# An antibody Fv against an SCP2 sterol-binding domain

The target was an SCP2 sterol-binding domain-containing protein from Oceanospirillaceae, possibly a single domain of it. Its site combined a largely hydrophobic helical patch, neighbouring strands and a charged loop.

Target sequence: MSQDISVQRIFAKLAERFNAENASGLEAVFQFALEDADSFYIDVREQQFSANWGEHKDPDITLLLSEATLAEVVSGELDGMSAFLKGQLRAEGNLMLATRLGKLFR

Starting Fv: VH: EVQLVESGGGLVQPGGSLRLSCAASGYTFRFLRINWVRQAPGKGLEWVGWIRPRSGVATYAADFKRRFTFSLDTSKSTAYLQMNSLRAEDTAVYYCAKDPLGGPPGPDDRYVWGQGTLVTVSS VL: DIQMTQSPSSLSASVGDRVTITCSASQDINIFLNWYQQKPGKAPKVLIYFADRLESGVPSRFSGSGSGTDFTLTISSLQPEDFATYYCQQIAEGPRTFGQGTKVEIK

The predicted pose of the binder on its target:
């Protein structure tokens, strides 16, 4: 019928919260490997981002988490580093990029 | 429990090639990221590289990029290190090691190192 | 590449001493640093992960601290079995470089 409505809401929320000032100097691909929804990636460059369905061939970082955890981190209800240390959010690749994610979407 | 066992080390002449194996057991190999680390006799640890589990993309330390190739065979739960154009300075014990999958260790997913395999490059 | 500078390169200490080993990164690595112990003829063993988290089975006399660029491994009361070489490794990004190592000898 339609794309996963929950992931579409995540895309809209990402667009609403994206902070271009905090993306200065950043060029990176963030892969979101969701446990319970379709995967997507964002490409951040030139202080803009694009959201794309599927898996990128060479992401700079892959984030493994549930859709609910992603929503909580993006909303600021859950600190990303706390989630990582508890194992709710797992990250592979350039881990320093994960530390910027919260500022990118405030 | 997870185990990693290296094999394929031995004596090889300069300019030769050698393929090391890292056999994993007790873990779902699809998500297993294998680091390769070496240690020359009497020297420190040197990170050689890894393969990221989801993308299949390998990352090499600069000194190894042209001569070393990583690969995986998921059907055999085995990672490989192909070494070409070997030099005397490549003489080392080669370790394979896994990290916990993208985060802190847990009861079923911990740091694991193999015992190492010795490669000697000598005439 | 991130350079990891470890200090001292070696030390001698008596049983019961407090031992401190430092590691400095050439750029910010947050908490993404591991500490390893290696005994002669053996594979390295993880002691500390994410700068200050103790791996399972590691004695509580080992502790880690620091974030950003400066990190410390402390052995609060050195034991005979702690004779080994210790390494830091940054795990923030590839290449995941090691420090040069610190050899700890018991007097």
């Amino acid at each position: 019928m339609s794309q996963d409505i929950s992931v579409q809401r995540i895309f809209a929320k990402l667009a609403e919260r994206f902070n271009a000032e905090n993306a200065s100097g950043l060029e990176a691909v963030f892969q979101f490997a969701l446990e319970d929804a379709d995967s997507f990636y964002i490409d951040v460059r030139e202080q803009q981002f694009s959201a794309n369905w599927g898996e990128h061939k060479d992401p700079d970082i892959t984030l493994l988490l549930s859709e609910a955890t992603l929503a909580e981190v993006v909303s600021g209800e859950l600190d990303g580093m706390s989630a990582f240390l508890k194992g709710q959010l797992r990250a592979e690749g350039n881990l320093m990029l994960a530390t910027r994610l919260g500022k990118l979407f405030r | 429990e997870v185990q990693l066992v290296e094999s394929g080390g031995g004596l090889v002449q300069p300019g030769g090639s050698l393929r090391l194996s890292c056999a994993a057991s007790g873990y779902t190999f699809r998500f297993l990221r294998i680091n390769w680390v070496r240690q020359a006799p009497g020297k420190g640890l040197e990170w050689v590289g890894w393969i990221r589990p989801r993308s299949g993309v390998a990352t090499y330390a600069a000194d190894f990029k042209r001569r070393f190739t990583f690969s995986l065979d998921t059907s055999k739960s085995t990672a490989y290190l192909q070494m070409n154009s070997l030099r005397a300075e490549d003489t080392a014990v080669y370790y394979c090691a896994k990290d916990p999958l993208g985060g802190p260790p847990g009861p079923d997913d911990r740091y694991v190192w193999g015992q190492g395999t010795l490669v000697t490059v000598s005439s | 590449d991130i350079q990891m500078t470890q200090s001292p390169s070696s030390l001698s200490a008596s049983v019961g001493d407090r031992v401190t080993i430092t590691c400095s990164a050439s750029q910010d690595i947050n908490i993404f640093l591991n500490w390893y112990q290696q005994k002669p003829g053996k594979a390295p063993k993880v002691l500390i992960y994410f700068a200050d988290r103790l791996e399972s089975g590691v004695p509580s006399r080992f502790s880690g601290s620091g974030s950003g660029t400066d990190f410390t491994l402390t052995i609060s009361s050195l034991q005979p079995e702690d004779f080994a070489t210790y390494y830091c490794q940054q795990i923030a990004e590839g290449p995941r470089t090691f420090g040069q190592g610190t050899k700890v000898e018991i007097k």

Numbering is sequential along each chain. Antibody residues are marked heavy or light, and all others belong to the target. The helical patch comprised M81, F84, L85, L95, M96 and T99, the strand from R90 to E92 led into it through G93 and N94, and the charged loop ran from E55 to P59.

Every structure and binding effect described here was computed rather than measured. Each round was built on the running best, initially the starting Fv, and compared with it.

## The light loops, CDR-H2 and CDR-H3

Round 1 swapped light D to A at position 28 and light I to Y at position 91, and the pair was predicted to impair binding. Light position 28 only grazed M96 either way. Light Y91 packed against L95, which the isoleucine had hardly reached, and the heavy chain gained some packing, but light R53 came off L85. These contacts did not clearly explain the decline.

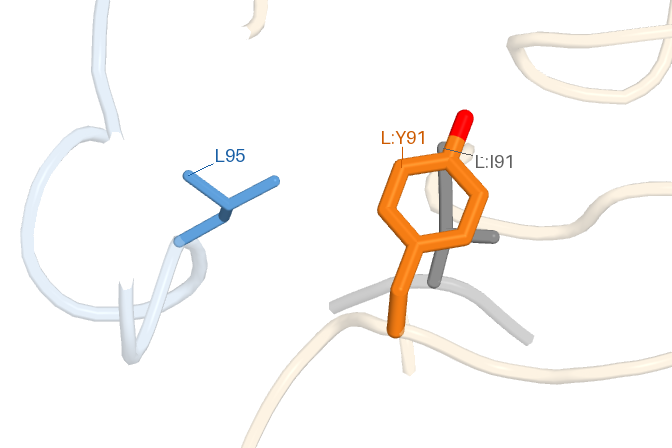
Light I to Y at position 91 beside L95, with the old side chain gray, the new one orange and the target blue. Dashes in these pictures mark polar contacts in a single prediction; the description keeps to bonds found in a majority of the models.

In round 2, the heavy chain took R to N at position 52, P to T at 53, R to G at 54 and G to S at 102. The variant underperformed in silico. Heavy R54 had packed against A33 and formed a salt bridge with E55, whereas none of the new CDR-H2 residues held a steady contact. Heavy S102 also lacked the glycine's backbone hydrogen bond to A91, so either loop could have been responsible.

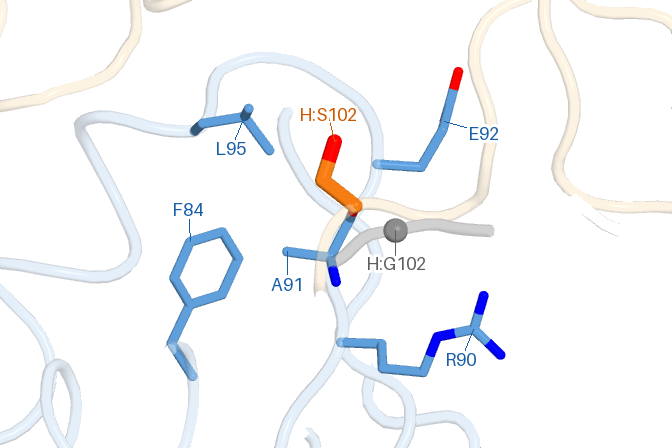
Heavy G to S at position 102, with target F84, R90, A91 and E92.

Round 3 combined heavy L to M at position 101, G to F at 102 and P to E at 104 with light A to R at 92. This was expected to be a much weaker binder. The original residues had made backbone hydrogen bonds along R90, A91 and L95. Larger side chains may have obstructed that close approach, but the variant could not be placed reliably, leaving the cause uncertain.

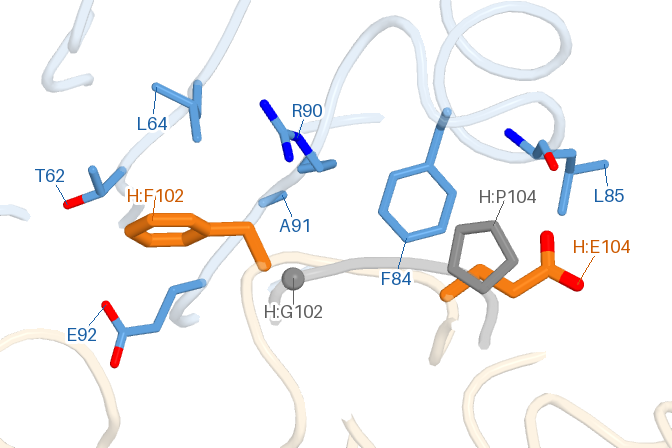
Heavy G to F at position 102 and P to E at 104, with target F84, L85 and R90 to E92.

Heavy P to T at position 53 and light D to S at position 28 came in round 4, and were predicted to be neutral. Both sites were peripheral: heavy T53 gave up a glancing contact with E92, and light S28 still brushed M96. Elsewhere, heavy R52 gained a salt bridge to E92 while light E93 lost its hydrogen bond to N94. The starting Fv remained the running best.

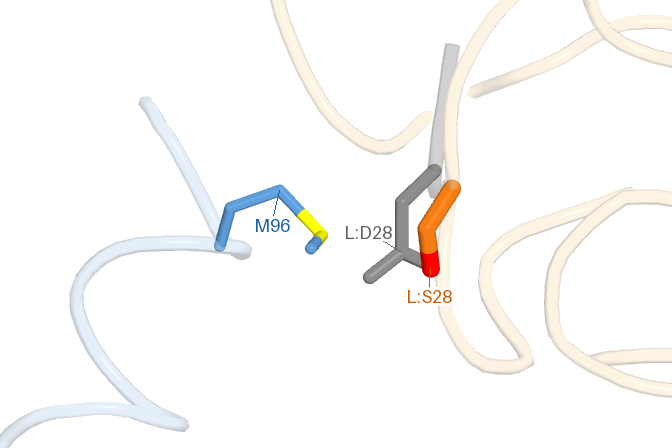
Light D to S at position 28, next to target M96.

## Around N94 and the helical patch

Round 5 changed light E to V at position 93, a swap predicted to improve binding. The glutamate had both packed against N94 and hydrogen-bonded to it, and valine kept only the packing. Perhaps that bond had not repaid the cost of partly burying a charge, or the branched valine favored an extended backbone next to the target. This design became the running best.

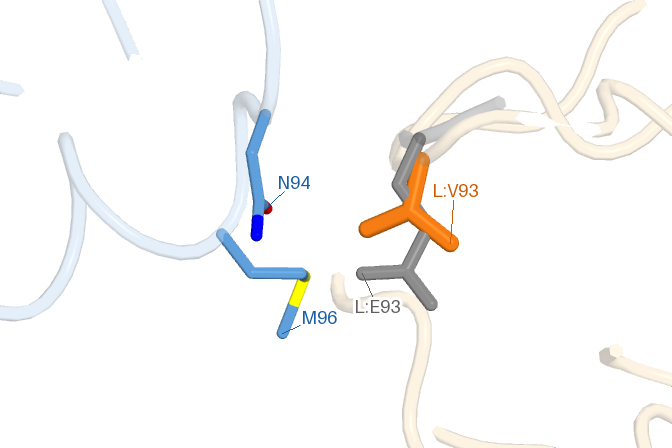
Light E to V at position 93, with target N94 and M96.

Round 6 tried light F to G at position 32, which was predicted to be strongly deleterious. The phenyl ring had lain against F84, L95, M96 and T99, while glycine made no lasting contact. Since nothing else was swapped, the likely reading was that the ring supplied much of the hydrophobic burial on this patch.

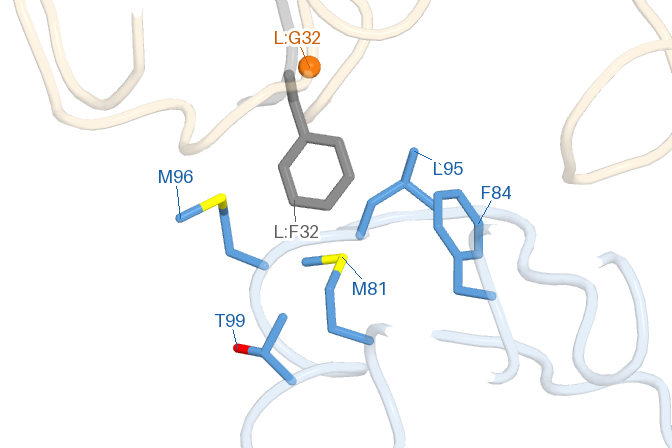
Light F to G at position 32, among target F84, L95, M96 and T99.

## The charged loop and the neighbouring strands

In round 7, heavy R to L at position 52 and R to E at 54 left predicted binding about the same, and neither was kept. Heavy position 52 stayed marginal, heavy E54 lost the arginine's salt bridge to E55, and heavy L101 gained a backbone hydrogen bond to R90. The bridge therefore looked dispensable, as ion pairs often are when water competes for them.

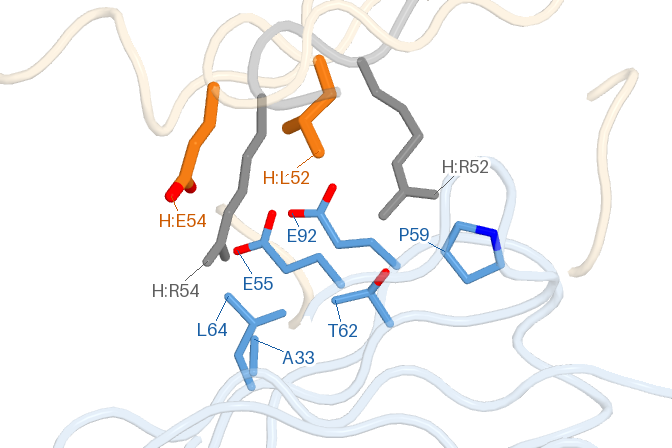
Heavy R to L at position 52 and R to E at 54, with target A33, E55, P59 and E92.

Round 8 brought heavy V to Y at position 57 and L to M at 101, with light I to T at 31 and V to I at 93. The result was inferior by the score. Heavy Y57 turned a faint contact with D58 into packing and a hydrogen bond, heavy M101 made a backbone hydrogen bond to R90, and light I93 reached M96 as well as N94. Light T31 skimmed M81 instead of L85. The interface looked richer, so the contacts offered no explanation.

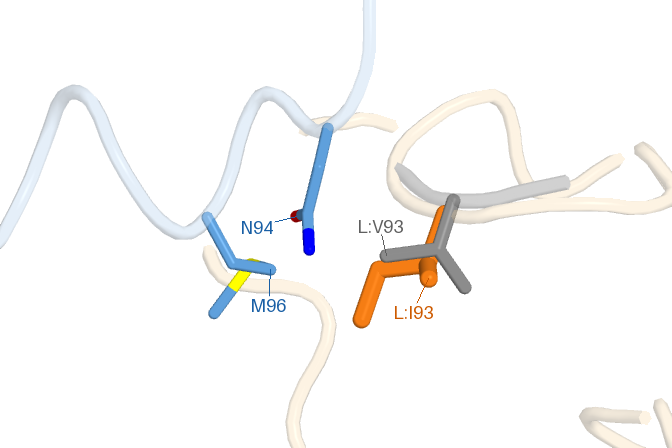
Light V to I at position 93, beside target N94 and M96.

Round 9 put heavy G to W at position 102 together with light I to M at 29, F to I at 32 and V to T at 93, and was predicted to impair binding severely. Heavy W102 kept the backbone bond to A91 and added packing on F84, A91 and L95, while light position 29 stayed peripheral. However, light I32 no longer covered F84 or T99, light T93 loosened from N94, and light A92 lost its backbone bond to L95. The light-chain losses plausibly dominated, though no swap was isolated.

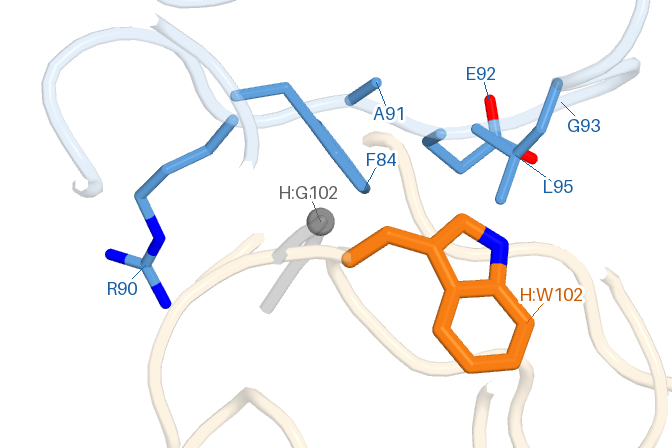
Heavy G to W at position 102, with target F84, A91 and L95.

## The light chain over F84, L95 and M96

The swaps of round 10 were heavy L to I at position 101 and light D to S at 28, F to Y at 50 and R to K at 96. Together they were expected to give a weaker binder. Light Y50 packed against F84 and L85 as before, light S28 stayed marginal, and heavy I101 gained a backbone bond to R90. Light K96 lost a faint touch on L95, and heavy P104 left G87. A hydroxyl may have been unwelcome on the hydrophobic patch, but that was not tested alone.

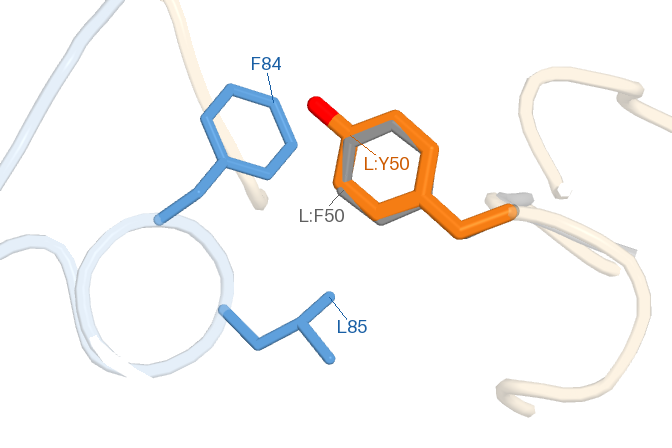
Light F to Y at position 50, against target F84 and L85.

Round 11, with light N to Q at position 30 and A to I at 92, underperformed in silico. Light I92 kept the backbone bond to L95 and added packing there, but light Q30 slackened on M96 and light F32 came away from M96 and T99. The bulkier residues may have crowded the ring out of its seat.

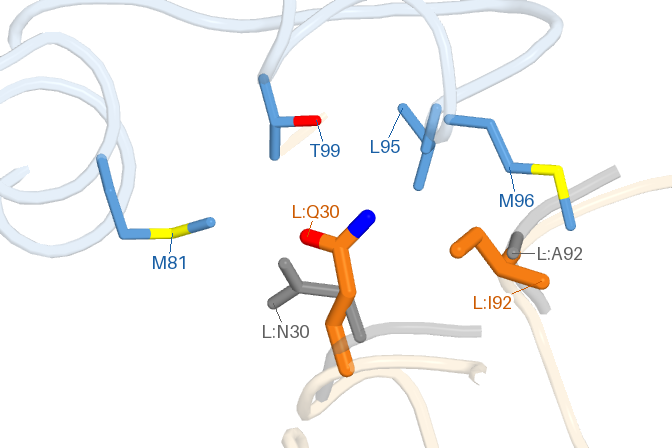
Light A to I at position 92 and N to Q at 30, with target M81, L95, M96 and T99.

Light F to R at position 32 and I to P at 91 made up round 12, and the design was far inferior by the score. No dependable binding geometry emerged. Arginine would have brought a charge to where the ring had met F84, L95 and M96, and proline could have distorted CDR-L3, although the isoleucine itself had only brushed L95.

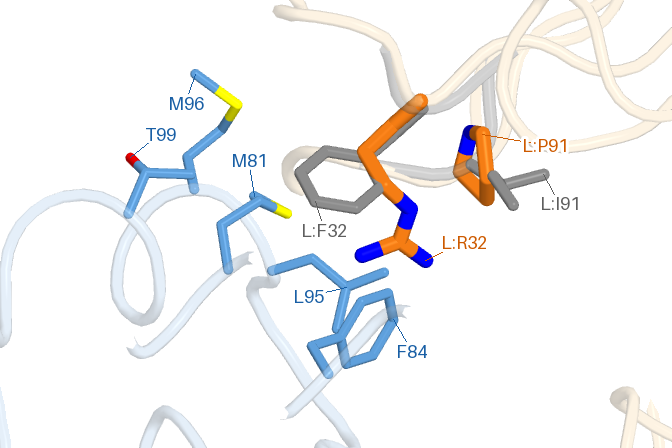
Light F to R at position 32 and I to P at 91, laid onto the earlier design's pose, with target F84, L95 and M96.

Round 13 swapped light V to P at position 93 and was predicted to be highly deleterious. Packing shifted from N94 to M96, and the adjacent light A92 lost its backbone hydrogen bond to L95. Proline restricts the conformation of the residue before it, which probably broke that pairing. New backbone bonds from heavy L101 and heavy P104 to R90 did not compensate.

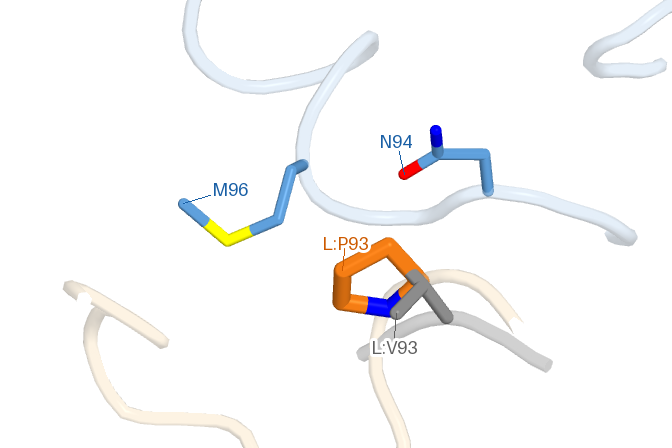
Light V to P at position 93, with target N94 and M96.

## The heavy loops and the tip of CDR-L3

In round 14, the heavy chain took R to Y at position 52, D to N at 99, G to Y at 103 and P to V at 104. The variant outperformed the running best in silico and replaced it. Heavy Y52 packed against K57 and P59, where the arginine had made only glancing contacts. Heavy Y103 covered F84 and L85, heavy V104 kept G87 but not L85, and heavy position 99 had no steady contact before or after.

Heavy R33 also gained hydrogen bonds to P59 and E92, and heavy W50 settled on G93, although heavy G102 lost its bond to A91. Aromatic rings suit proline, the aliphatic stem of lysine and exposed hydrophobic side chains, so the tyrosines were plausible contributors, but the credit belonged to the set.

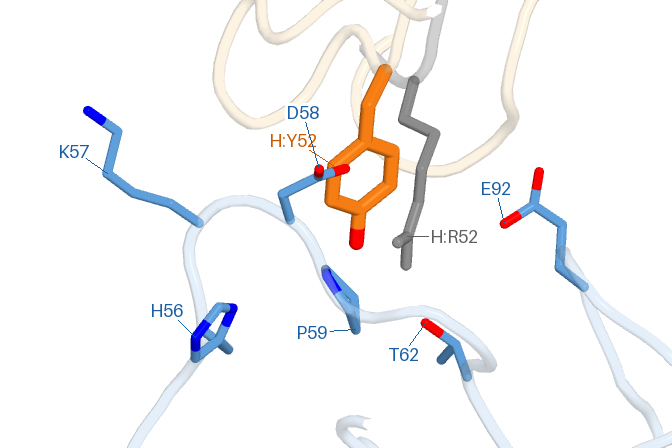
Heavy R to Y at position 52, with the old binder laid onto the new pose, near target K57, D58 and P59.

Round 15 paired heavy P to R at position 100 with light G to A at position 94, and was predicted to be beneficial. Heavy R100 merely grazed A91, like the proline, whereas light A94 made a backbone hydrogen bond to N94 that glycine had not. Heavy F31 gained packing on A33 and T62, and heavy Y52 on D58, while the losses included a salt bridge from heavy D109 to R90. Either swap may have acted through loop shape, and both were carried forward.

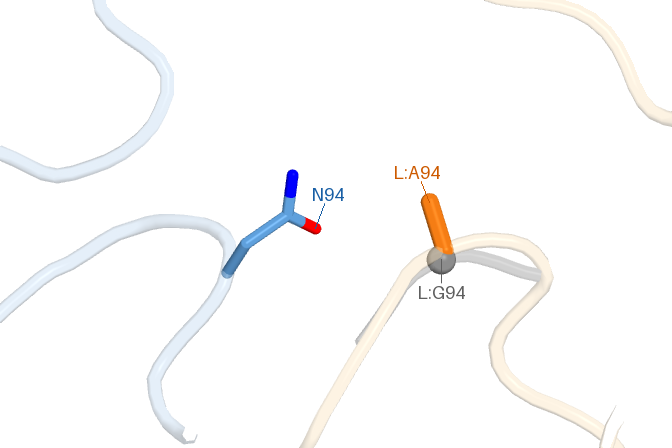
Light G to A at position 94, beside target N94.

## Side chains facing L95 and L64

Round 16 made the swap of light I to V at position 91, with essentially no change in predicted binding. Isoleucine had by then been packing against L95, and the shorter valine scarcely reached it. That contact apparently counted for little, and the running best kept its isoleucine.

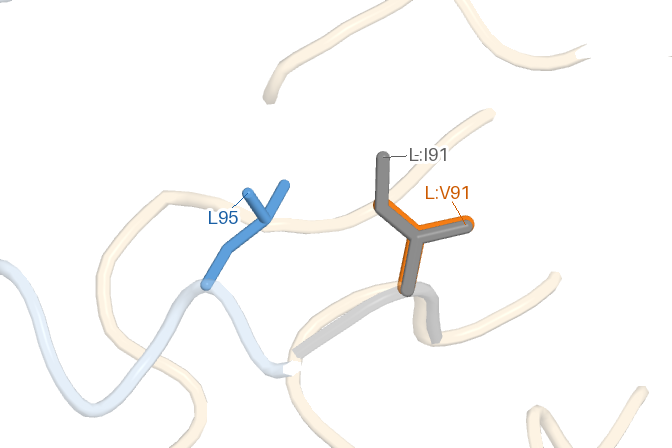
Light I to V at position 91, next to target L95.

Heavy F to I at position 31, in round 17, came out about level by the score and was not retained. The ring had rested on A33, T62 and L64, while isoleucine only skimmed L64 and E92. Heavy R54 gained packing on E55 as heavy Y52 lost it on D58, suggesting that this side of the interface could trade contacts cheaply.

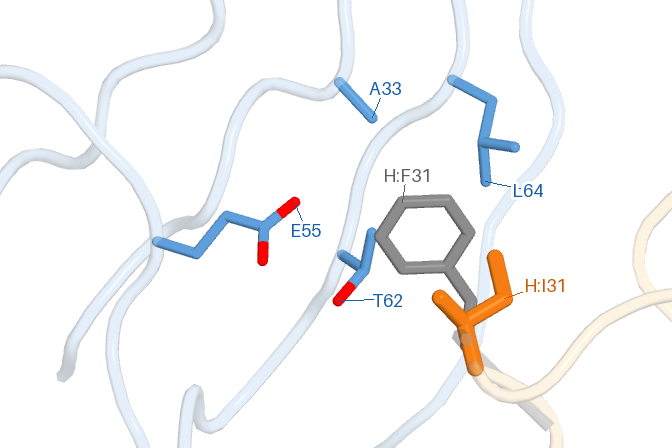
Heavy F to I at position 31, with target A33, E55, T62 and L64.

Round 18 changed light F to P at position 32, and the variant was expected to be a far weaker binder. Phenylalanine had spanned M81, F84, L95 and M96, of which proline held only L95. Light N30 came off M96, light I31 off M81 and heavy F31 off A33, so a disturbed backbone may have compounded the loss of the ring.

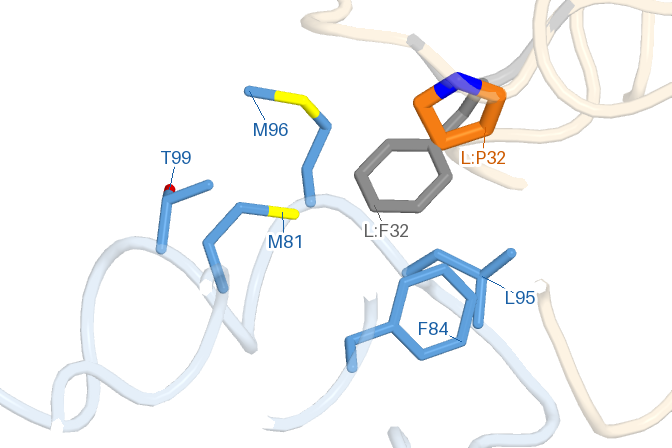
Light F to P at position 32, among target M81, F84, L95 and M96.

## The whole interface

The best design overall came from round 15. It was far superior to the start by the score, and its interface was predicted with confidence. It carried heavy Y52, N99, R100, Y103 and V104, together with light V93 and A94.

Final Fv: VH: EVQLVESGGGLVQPGGSLRLSCAASGYTFRFLRINWVRQAPGKGLEWVGWIYPRSGVATYAADFKRRFTFSLDTSKSTAYLQMNSLRAEDTAVYYCAKNRLGYVPGPDDRYVWGQGTLVTVSS VL: DIQMTQSPSSLSASVGDRVTITCSASQDINIFLNWYQQKPGKAPKVLIYFADRLESGVPSRFSGSGSGTDFTLTISSLQPEDFATYYCQQIAVAPRTFGQGTKVEIK

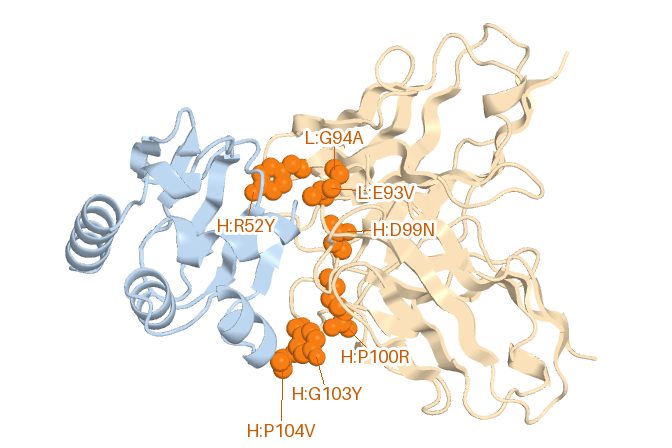
The final complex, with the target pale blue, the binder pale orange and the side chains that differ from the start as orange spheres.

Above all, the predictions favored aromatic cover for the target's helical patch. Light F32 was central, since every design that replaced it fared far worse, and light F50 and heavy Y103 added rings around F84. They also favored a CDR-L3 backbone paired with N94 to M96, with small alanines at light positions 92 and 94 and valine at 93, the only predicted gain traced to a single swap.

On the heavy side, the favored arrangement laid heavy Y52 against K57 to P59, paired heavy R33 with the acidic D58 and E92, and bonded heavy N99 to E92 and the backbone of heavy L101 to A91. None of those contributions was isolated. Heavy F31, heavy R54 and light I91 appeared to tolerate some substitution.

The predictions argued against removing the ring at light position 32, placing proline at light 93 and, less certainly, enlarging light A92 or heavy G102, which were only changed alongside other swaps. Added contacts alone were a poor guide to predicted binding, especially when light F32 or the backbone bond to L95 was disturbed.